Minibinder variants against an ArsR family regulator from Hyphomicrobiales

Target, a DNA-binding transcriptional regulator of the ArsR family: MAHHTRLLILCILAEEEKTVGQIEDILGMQQAMVSQQLARLRLEGLVNTRREGRMIYYSVGHSGTVSLLQSLFVMLPDGAEQQG

Starting binder, 93 residues: SIVRGVLAILEFARAQGKSPRRTAKVLLIFVRVYIKYGRKRGKAEEFQREVLSLLRRLAEEDPEYREFVRVFARFFSLSDEEQREFIRRFRSQ

Folding the sequences together gives this model.
């Protein structure tokens, strides 16, 4: 379950930067659960934050994009077969 | 495969007590991200066909997925920018 949440957050953020509330709305999850996953992703260097007024926007950086690709291939058939 | 990813998301939502309808927006986002990577490898149309084939099979057993077939077929007919706007405006329960 935690791996699916991580993957979906990275997918959401690869599309466009978002606040915690926007991520909650898309996933249908409580703020505390989303915030916990975002904190882990930030500590791992996979997401960045940008402050605009009282709003905090999360985005995926270079390392987050690599992690997303790895998760897609681990959870889904490996990329070697696709010769990607 | 994209099919395994779609099934995993549907199973995750079912385990959370959510109907398939409530997962439509996140599924649109997932398949768009996955297919964009497949486009770089010439696989985008193959992935689109696989998703639609899966959804059609699910719709044979659960009428709720008939709407998914129509939504995703429309979505895949859109340009990249139109898909982004489609997701932005998409209303989930």
């Amino acid at each position: 379950m935690a791996h699916h949440t991580r993957l979906l957050i990275l997918c959401i953020l690869a599309e466009e930067e978002k606040t915690v509330g926007q991520i909650e709305d898309i996933l249908g999850m409580q703020q505390a659960m989303v915030s916990q996953q975002l904190a882990r992703l930030r500590l791992e260097g996979l997401v960045n934050t940008r402050r605009e007024g009282r709003m905090i926007y999360y985005s995926v950086g270079h390392s987050g994009t690599v992690s997303l690709l790895q998760s897609l291939f681990v959870m889904l058939p490996d990329g070697a077969e696709q010769q990607g | 495969s994209i099919v395994r990813g779609v099934l995993a998301i549907l199973e995750f939502a079912r385990a959370q007590g959510k109907s398939p309808r409530r997962t439509a927006k996140v599924l649109l986002i997932f398949v768009r991200v996955y297919i964009k990577y497949g486009r770089k490898r010439g696989k985008a149309e193959e992935f689109q066909r696989e998703v639609l084939s899966l959804l059609r099979r699910l719709a044979e057993e659960d009428p709720e997925y008939r709407e998914f077939v129509r939504v995703f077929a429309r979505f895949f007919s859109l340009s990249d920018e139109e898909q982004r706007e489609f997701i932005r405006r998409f209303r989930s329960q």

The site on the target was a largely hydrophobic helical surface that included L8, C11, I12 and I26. It was bordered by the acidic loop residues E15 and E16, the stretch from L27 to M29, and a further nonpolar patch from L68 to L76. All structures and outcomes here were computed, and no binding was measured.

In the starting model, binder I9 and F12 from helix 1 and V26 from helix 2 gathered around target L8. Binder I29, F30, V33, Y34 and Y37 continued the nonpolar face along helix 2, while binder R32 and R84 formed salt bridges with target E15 and E16, respectively. Each step below was made on, and compared with, the best design up to that point, called the baseline.

Step 1 introduced K18R, and the design ranked far better. In the loop after binder helix 1, the lysine had hydrogen bonded to the backbone of target L27 and G28, whereas the arginine simply rested against G28. Farther along the binder, K36 gained a salt bridge with target E15, and Y37 lay against the same glutamate and hydrogen bonded to it. The benefit may therefore have come from how helix 2 was seated more than from the loop contact itself. This variant became the baseline.

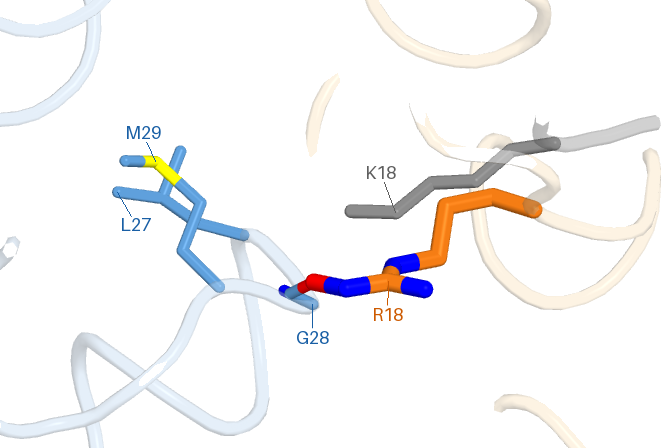
Binder K18R beside target L27, G28 and M29, with the old side chain in gray, the new one in orange and target residues in blue. Here and below, any dashes link polar atoms that lie close in one sampled model; a bond that most other predictions lack is treated as absent in the text.

Step 2 combined V26L and Y37M and ranked about the same. Both lie in binder helix 2. The leucine kept the valine's contacts with target L8 and I26 and also reached I12 and L27. The methionine gave up the tyrosine's hydrogen bond to target E15 and lay among target L68, L69 and L72, while binder Y34 left target L76. Gains and losses may have cancelled, and neither mutation was kept.

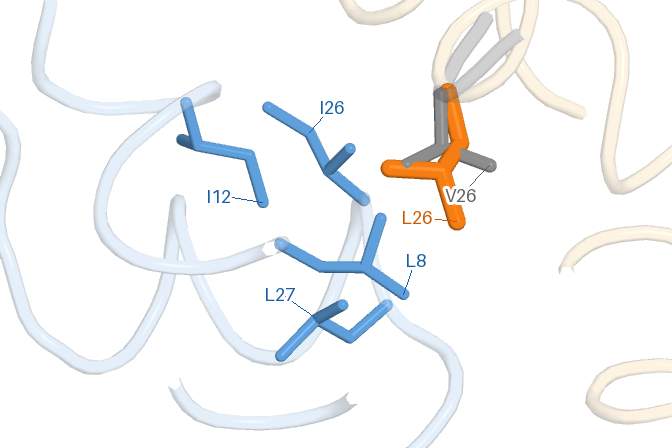
Binder V26L with target L8, I12, I26 and L27.

In step 3, A8S with V33Q was computed to be unfavorable. The helix 1 serine hydrogen bonded to target H4, which the alanine had only grazed. The helix 2 glutamine stayed against target C11 and bonded to target E15, but binder Y37 moved from E15 to target L69. Polar groups must shed water to enter an interface, and the new bonds may not have repaid that cost. The pair was dropped.

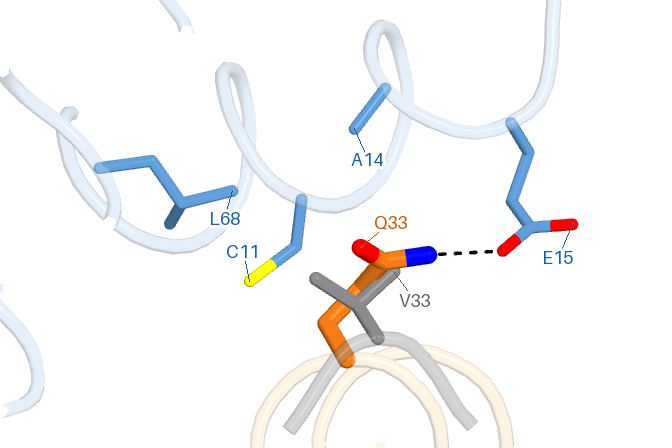
Binder V33Q with target C11, A14, E15 and L68.

Step 4, L7E plus R18H, was expected to give a stronger binder. Position 7 in binder helix 1 had no lasting contact with the target as either residue. The histidine hydrogen bonded to the backbone of target L27, and nearby binder R22 now bonded to the backbone of target D25 and I26 and lay against G28. Exposed carbonyls at the end of a helix suit an arginine, which could explain the gain, although the two mutations were not tested apart. Both entered the baseline.

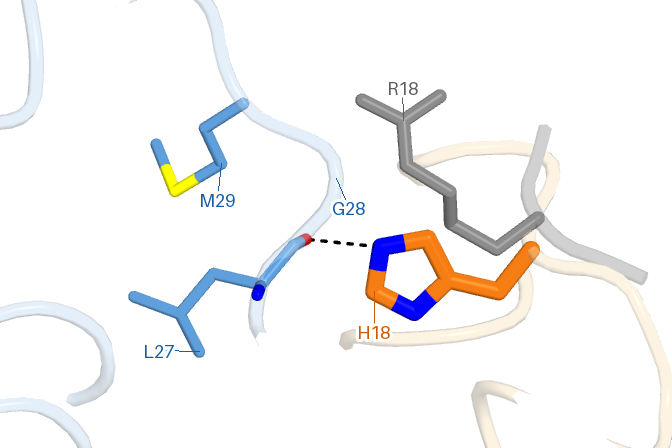
Binder R18H with target L27, G28 and M29.

Step 5 made the single mutation E46D, which left the ranking essentially unchanged. Neither acid at this position in binder helix 3 held a contact with the target, so shortening the side chain had little to disturb. The baseline retained E46.

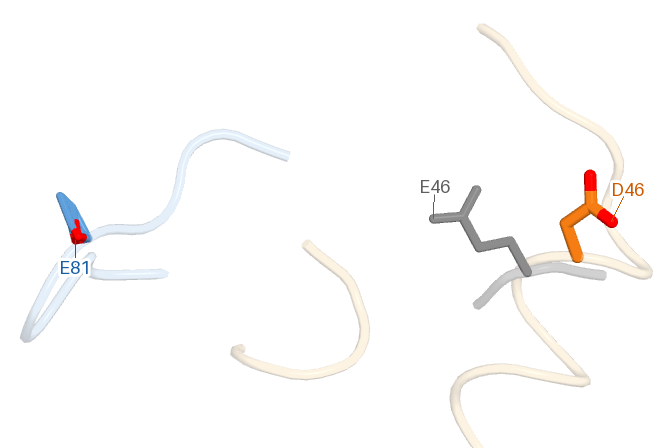
Binder E46D with target E81.

Step 6 paired R39P with K40P and was computed to be neutral. In the loop after binder helix 2, R39 had brushed target F73, and the proline met target Q70 instead. Position 40 stayed clear of the target. Binder V33 picked up target F73 while binder F12 lost target M1. The loop seemed to tolerate stiffening and the loss of charge, but the prolines were not carried forward.

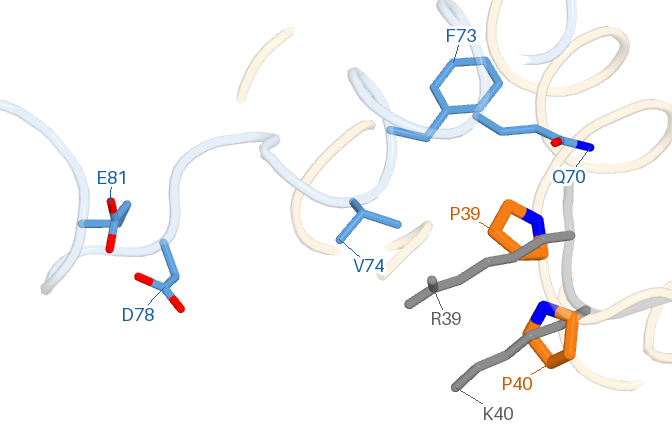
Binder R39P and K40P with target Q70, F73, V74, D78 and E81.

With V26Y and R32K, step 7 ranked far worse. The tyrosine extended beyond target L8 to I26 and L27 and bonded to the L27 backbone, while the lysine touched target E15 without keeping the arginine's salt bridge. The binder shifted on the site: its F30 gained target L7, but its R22 and I29 lost contacts with target I26, and its V33 left target A14. A bulky ring may have displaced helix 2, the lost salt bridge may have loosened it, or both. The baseline stood.

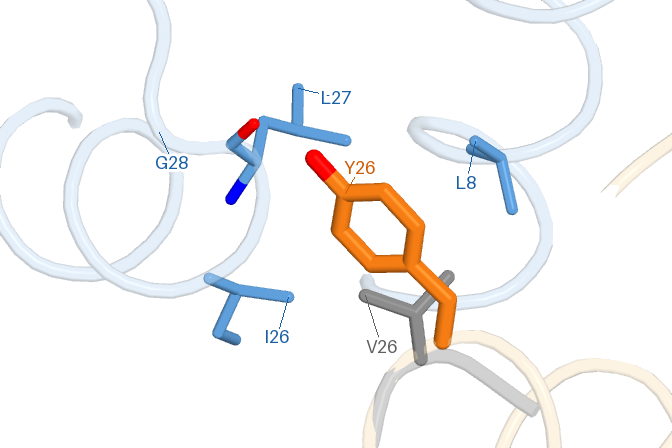
Binder V26Y with target L8, I26, L27 and G28.

Step 8 brought in S1V and F12Q, and a weaker binder was expected. At the binder's N terminus, backbone hydrogen bonds to target L76 and P77 gave way to glancing contact. In helix 1, the phenylalanine had covered target M1, H4 and L8, whereas the glutamine only skimmed that area. Losing a broad nonpolar ring is a plausible cause, though the terminal change may have contributed. Neither was retained.

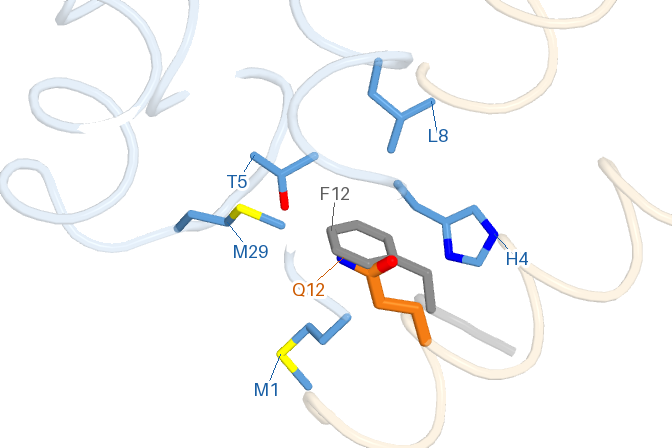
Binder F12Q with target M1, H4, T5, L8 and M29.

Step 9, I9E together with R88D, was computed to be unfavorable. The isoleucine had sat against target L8, but the glutamate turned to hydrogen bond with target H4, and binder F12 lost L8 as well. In binder helix 5, the aspartate put a negative charge near target E16. Either the uncovered leucine or the repulsion could account for the result, and the variant was set aside.

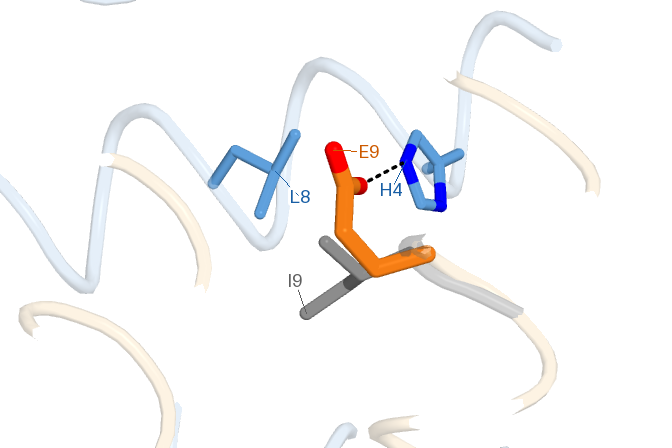
Binder I9E with target H4 and L8.

In step 10, V26L and R39P ranked level with the baseline. This time the leucine exchanged target L8 for I26 and L27, and the proline rested on target F73. Binder H18 gained a bond to the backbone of target G28 as binder R22 lost its bond to target I26. Contacts appeared to be redistributed with no net benefit, and the baseline was unchanged.

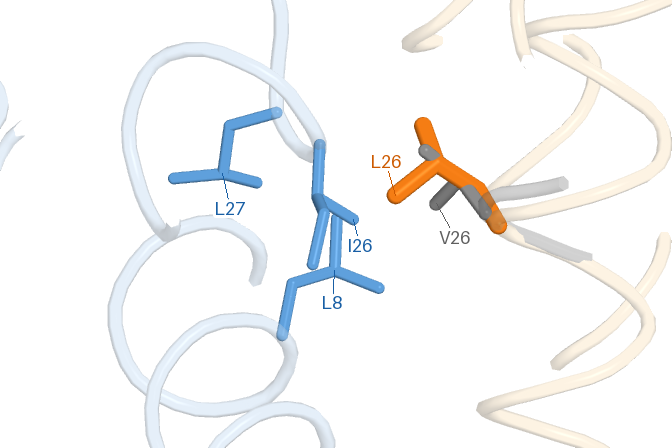
Binder V26L with target L8, I26 and L27.

Step 11 tried Y37I with K40L and ranked worse. Isoleucine cannot make the tyrosine's hydrogen bond to target E15, and it settled against target L69, while binder position 40 remained out of contact. The binder moved on the target, and its V33 lost target A14. Methionine had forfeited the same bond in step 2 without a net penalty, so the altered seating seems a likelier cause than the bond alone. The pair was discarded.

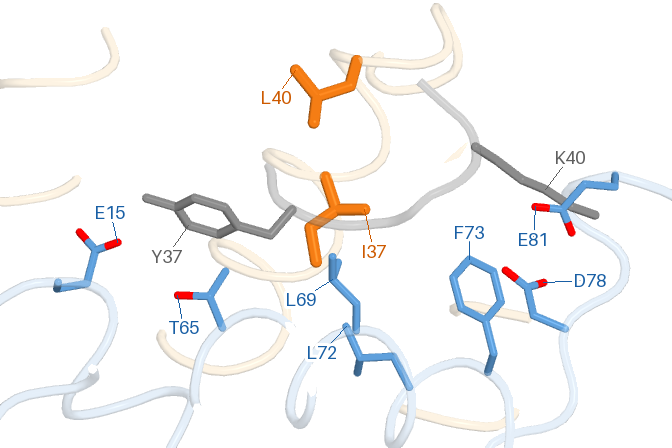
Binder Y37I and K40L with nearby target residues including E15, L69, L72 and F73.

For step 12, I9S and R32K were computed to be strongly unfavorable. The binder could no longer be placed reliably on the target, so there were no new contacts to interpret. In the baseline, binder I9 had covered target L8 and binder R32 had paired with target E15. Weakening a hydrophobic anchor and a charged one together may have been too much, and neither mutation went forward.

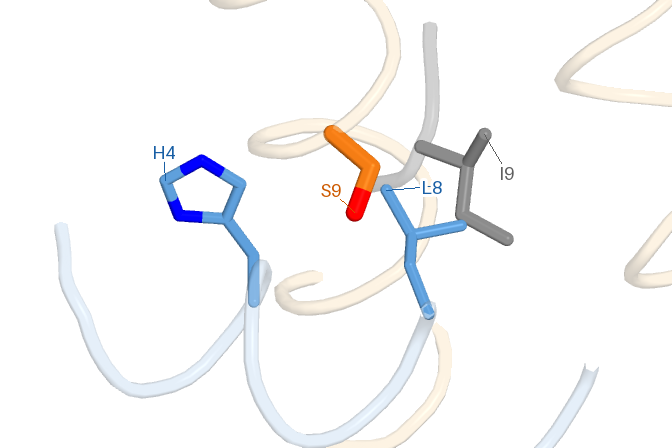
Binder I9S with target H4 and L8.

Step 13, H18A with E50R, made no appreciable difference to the ranking. The alanine lost the hydrogen bond to the backbone of target L27, and binder R22 lost its bond to target I26. Position 50 in binder helix 3 did not engage the target before or after. Those particular bonds thus appeared dispensable. The baseline stayed as it was.

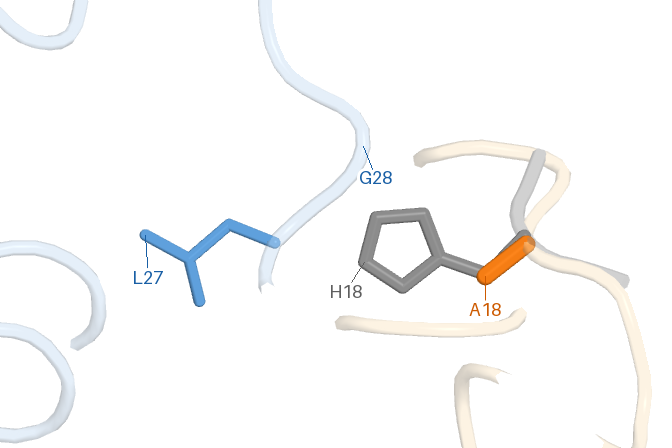
Binder H18A with target L27 and G28.

The step 14 variant, carrying A8H and R32N, was expected to be a weaker binder. The histidine made fuller contact with target H4 than the alanine had, but the short, neutral asparagine scarcely reached target E15 and could form no salt bridge. Binder I29, F30 and V33 lost target I26, L76 and A14, respectively. This suggests that R32 helped hold helix 2 down, although an effect of position 8 cannot be excluded. Both mutations were dropped.

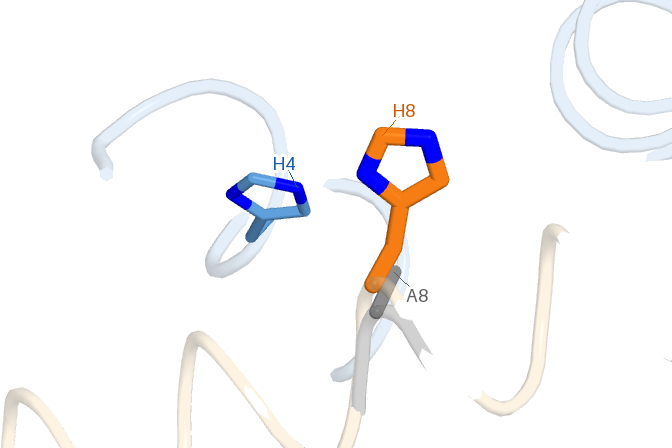
Binder A8H with target H4.

Step 15 combined V33Q and R39P, with a roughly neutral computed effect. The glutamine kept target C11, lost A14 and hydrogen bonded to E15, while binder K36 and Y37 lost their own bonds to that glutamate. The proline lay against target F73, and binder R84 gained a salt bridge with target E16. Glutamine was tolerated in this setting, so the decline in step 3 cannot be assigned to it alone. The pair was not adopted.

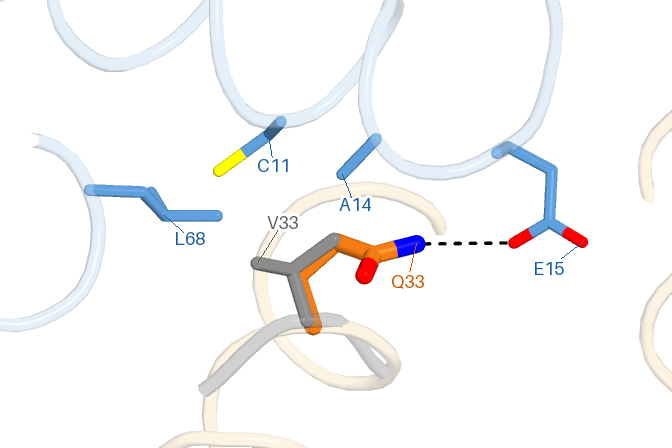
Binder V33Q beside target C11, A14, E15 and L68.

In step 16, Q16F and R88H ranked on a par with the baseline. The helix 1 glutamine had lightly touched target M1 and M29, and the phenylalanine settled against target M29 and M33. At binder position 88, a faint contact with target E16 disappeared. Aromatic rings generally sit well against methionine, but the pair brought no net advantage and was not kept.

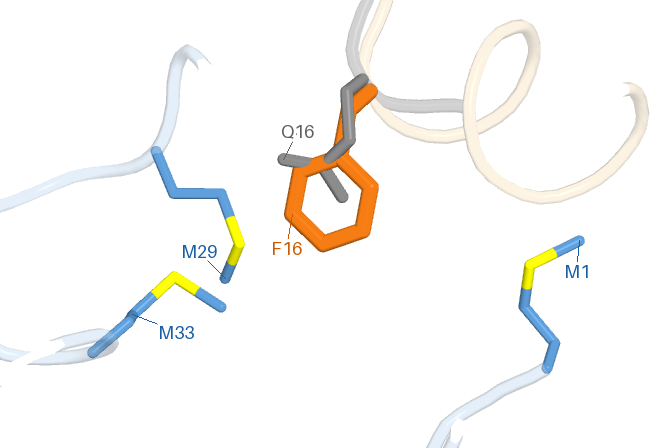
Binder Q16F with target M1, M29 and M33.

Step 17 was A44S alone, and it ranked worse. Neither side chain at this helix 3 position engaged the target. Even so, binder R22 and Y37 lost their hydrogen bonds to target I26 and E15, respectively, and binder V33 traded target A14 for L68. Direct contacts do not explain the result; serine, which is more polar and less helix-favoring, may have disturbed the binder's own fold. The alanine stayed.

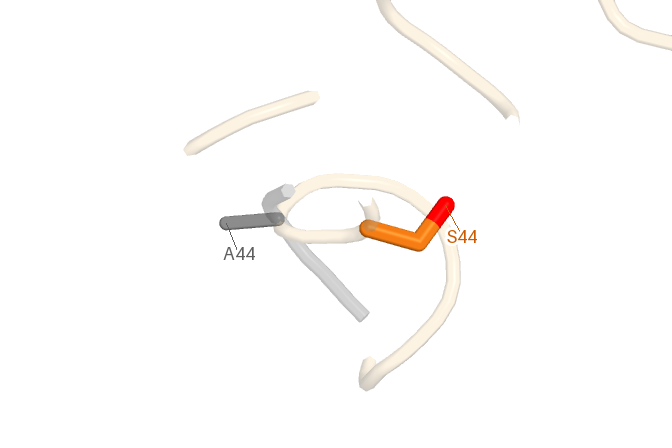
Binder A44S, with no target residue near enough to be drawn.

Step 18 introduced H18M and R39L, which together were computed to be favorable. The methionine gave up the hydrogen bond to target L27 and only brushed L27 and M29, and the leucine made no lasting target contact. Binder R22 gained contact with target L27, while binder F30 lost target L76 and binder Y37 lost its bond to target E15. These changes do not readily explain the improvement, and neither mutation can be credited alone. Both were carried forward.

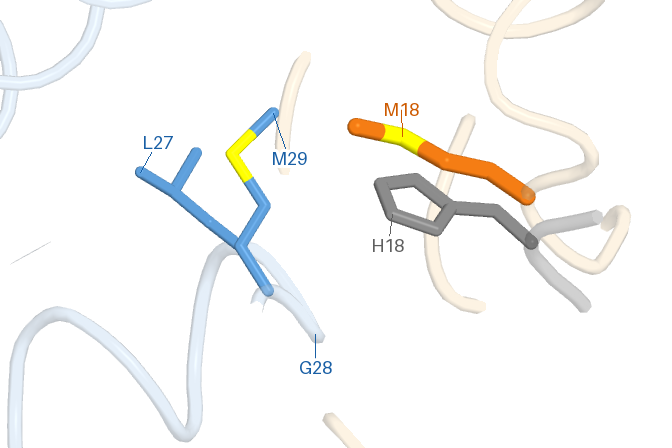
Binder H18M with target L27, G28 and M29.

The step 18 design was the best overall. It differed from the start by L7E, K18M and R39L, ranked far better than the start, and had a confidently predicted interface.

Final binder: SIVRGVEAILEFARAQGMSPRRTAKVLLIFVRVYIKYGLKRGKAEEFQREVLSLLRRLAEEDPEYREFVRVFARFFSLSDEEQREFIRRFRSQ

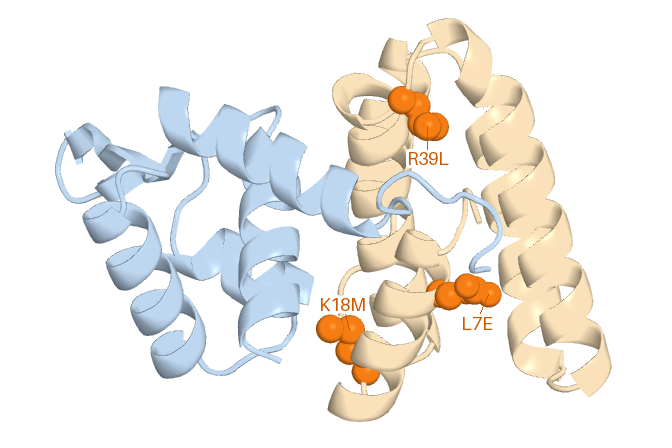
The whole final complex, with the target in pale blue, the binder in pale orange and the side chains changed by L7E, K18M and R39L as orange spheres.

Taken together, the predictions favored a nonpolar binder face with polar partners at its rim. In the final model, binder I9, F12 and V26 surrounded target L8, with F12 and Q16 also covering target M1 and M29. Binder I29 and V33 lay over target C11 and its neighbors, and binder F30 and Y34 met target L72. At the rim, binder R32 and K36 formed salt bridges with target E15, with Y37 alongside. Binder R88 paired with target E16, and binder R22 bonded to the backbone of target D25 and I26.

The favored binder side chains were hydrophobic at 9 and 12, valine or leucine at 26, and arginine at 32. Position 18 ranked far better once lysine was replaced, but seemed to need neither a charge nor a hydrogen bond, and position 39 accepted quite different residues. The predictions argued against serine at 44 and, with the caution that these were tested only in pairs, against polar residues at 9 or 12, larger residues at 8, tyrosine at 26, lysine or asparagine at 32, isoleucine at 37, and an acid facing target E16.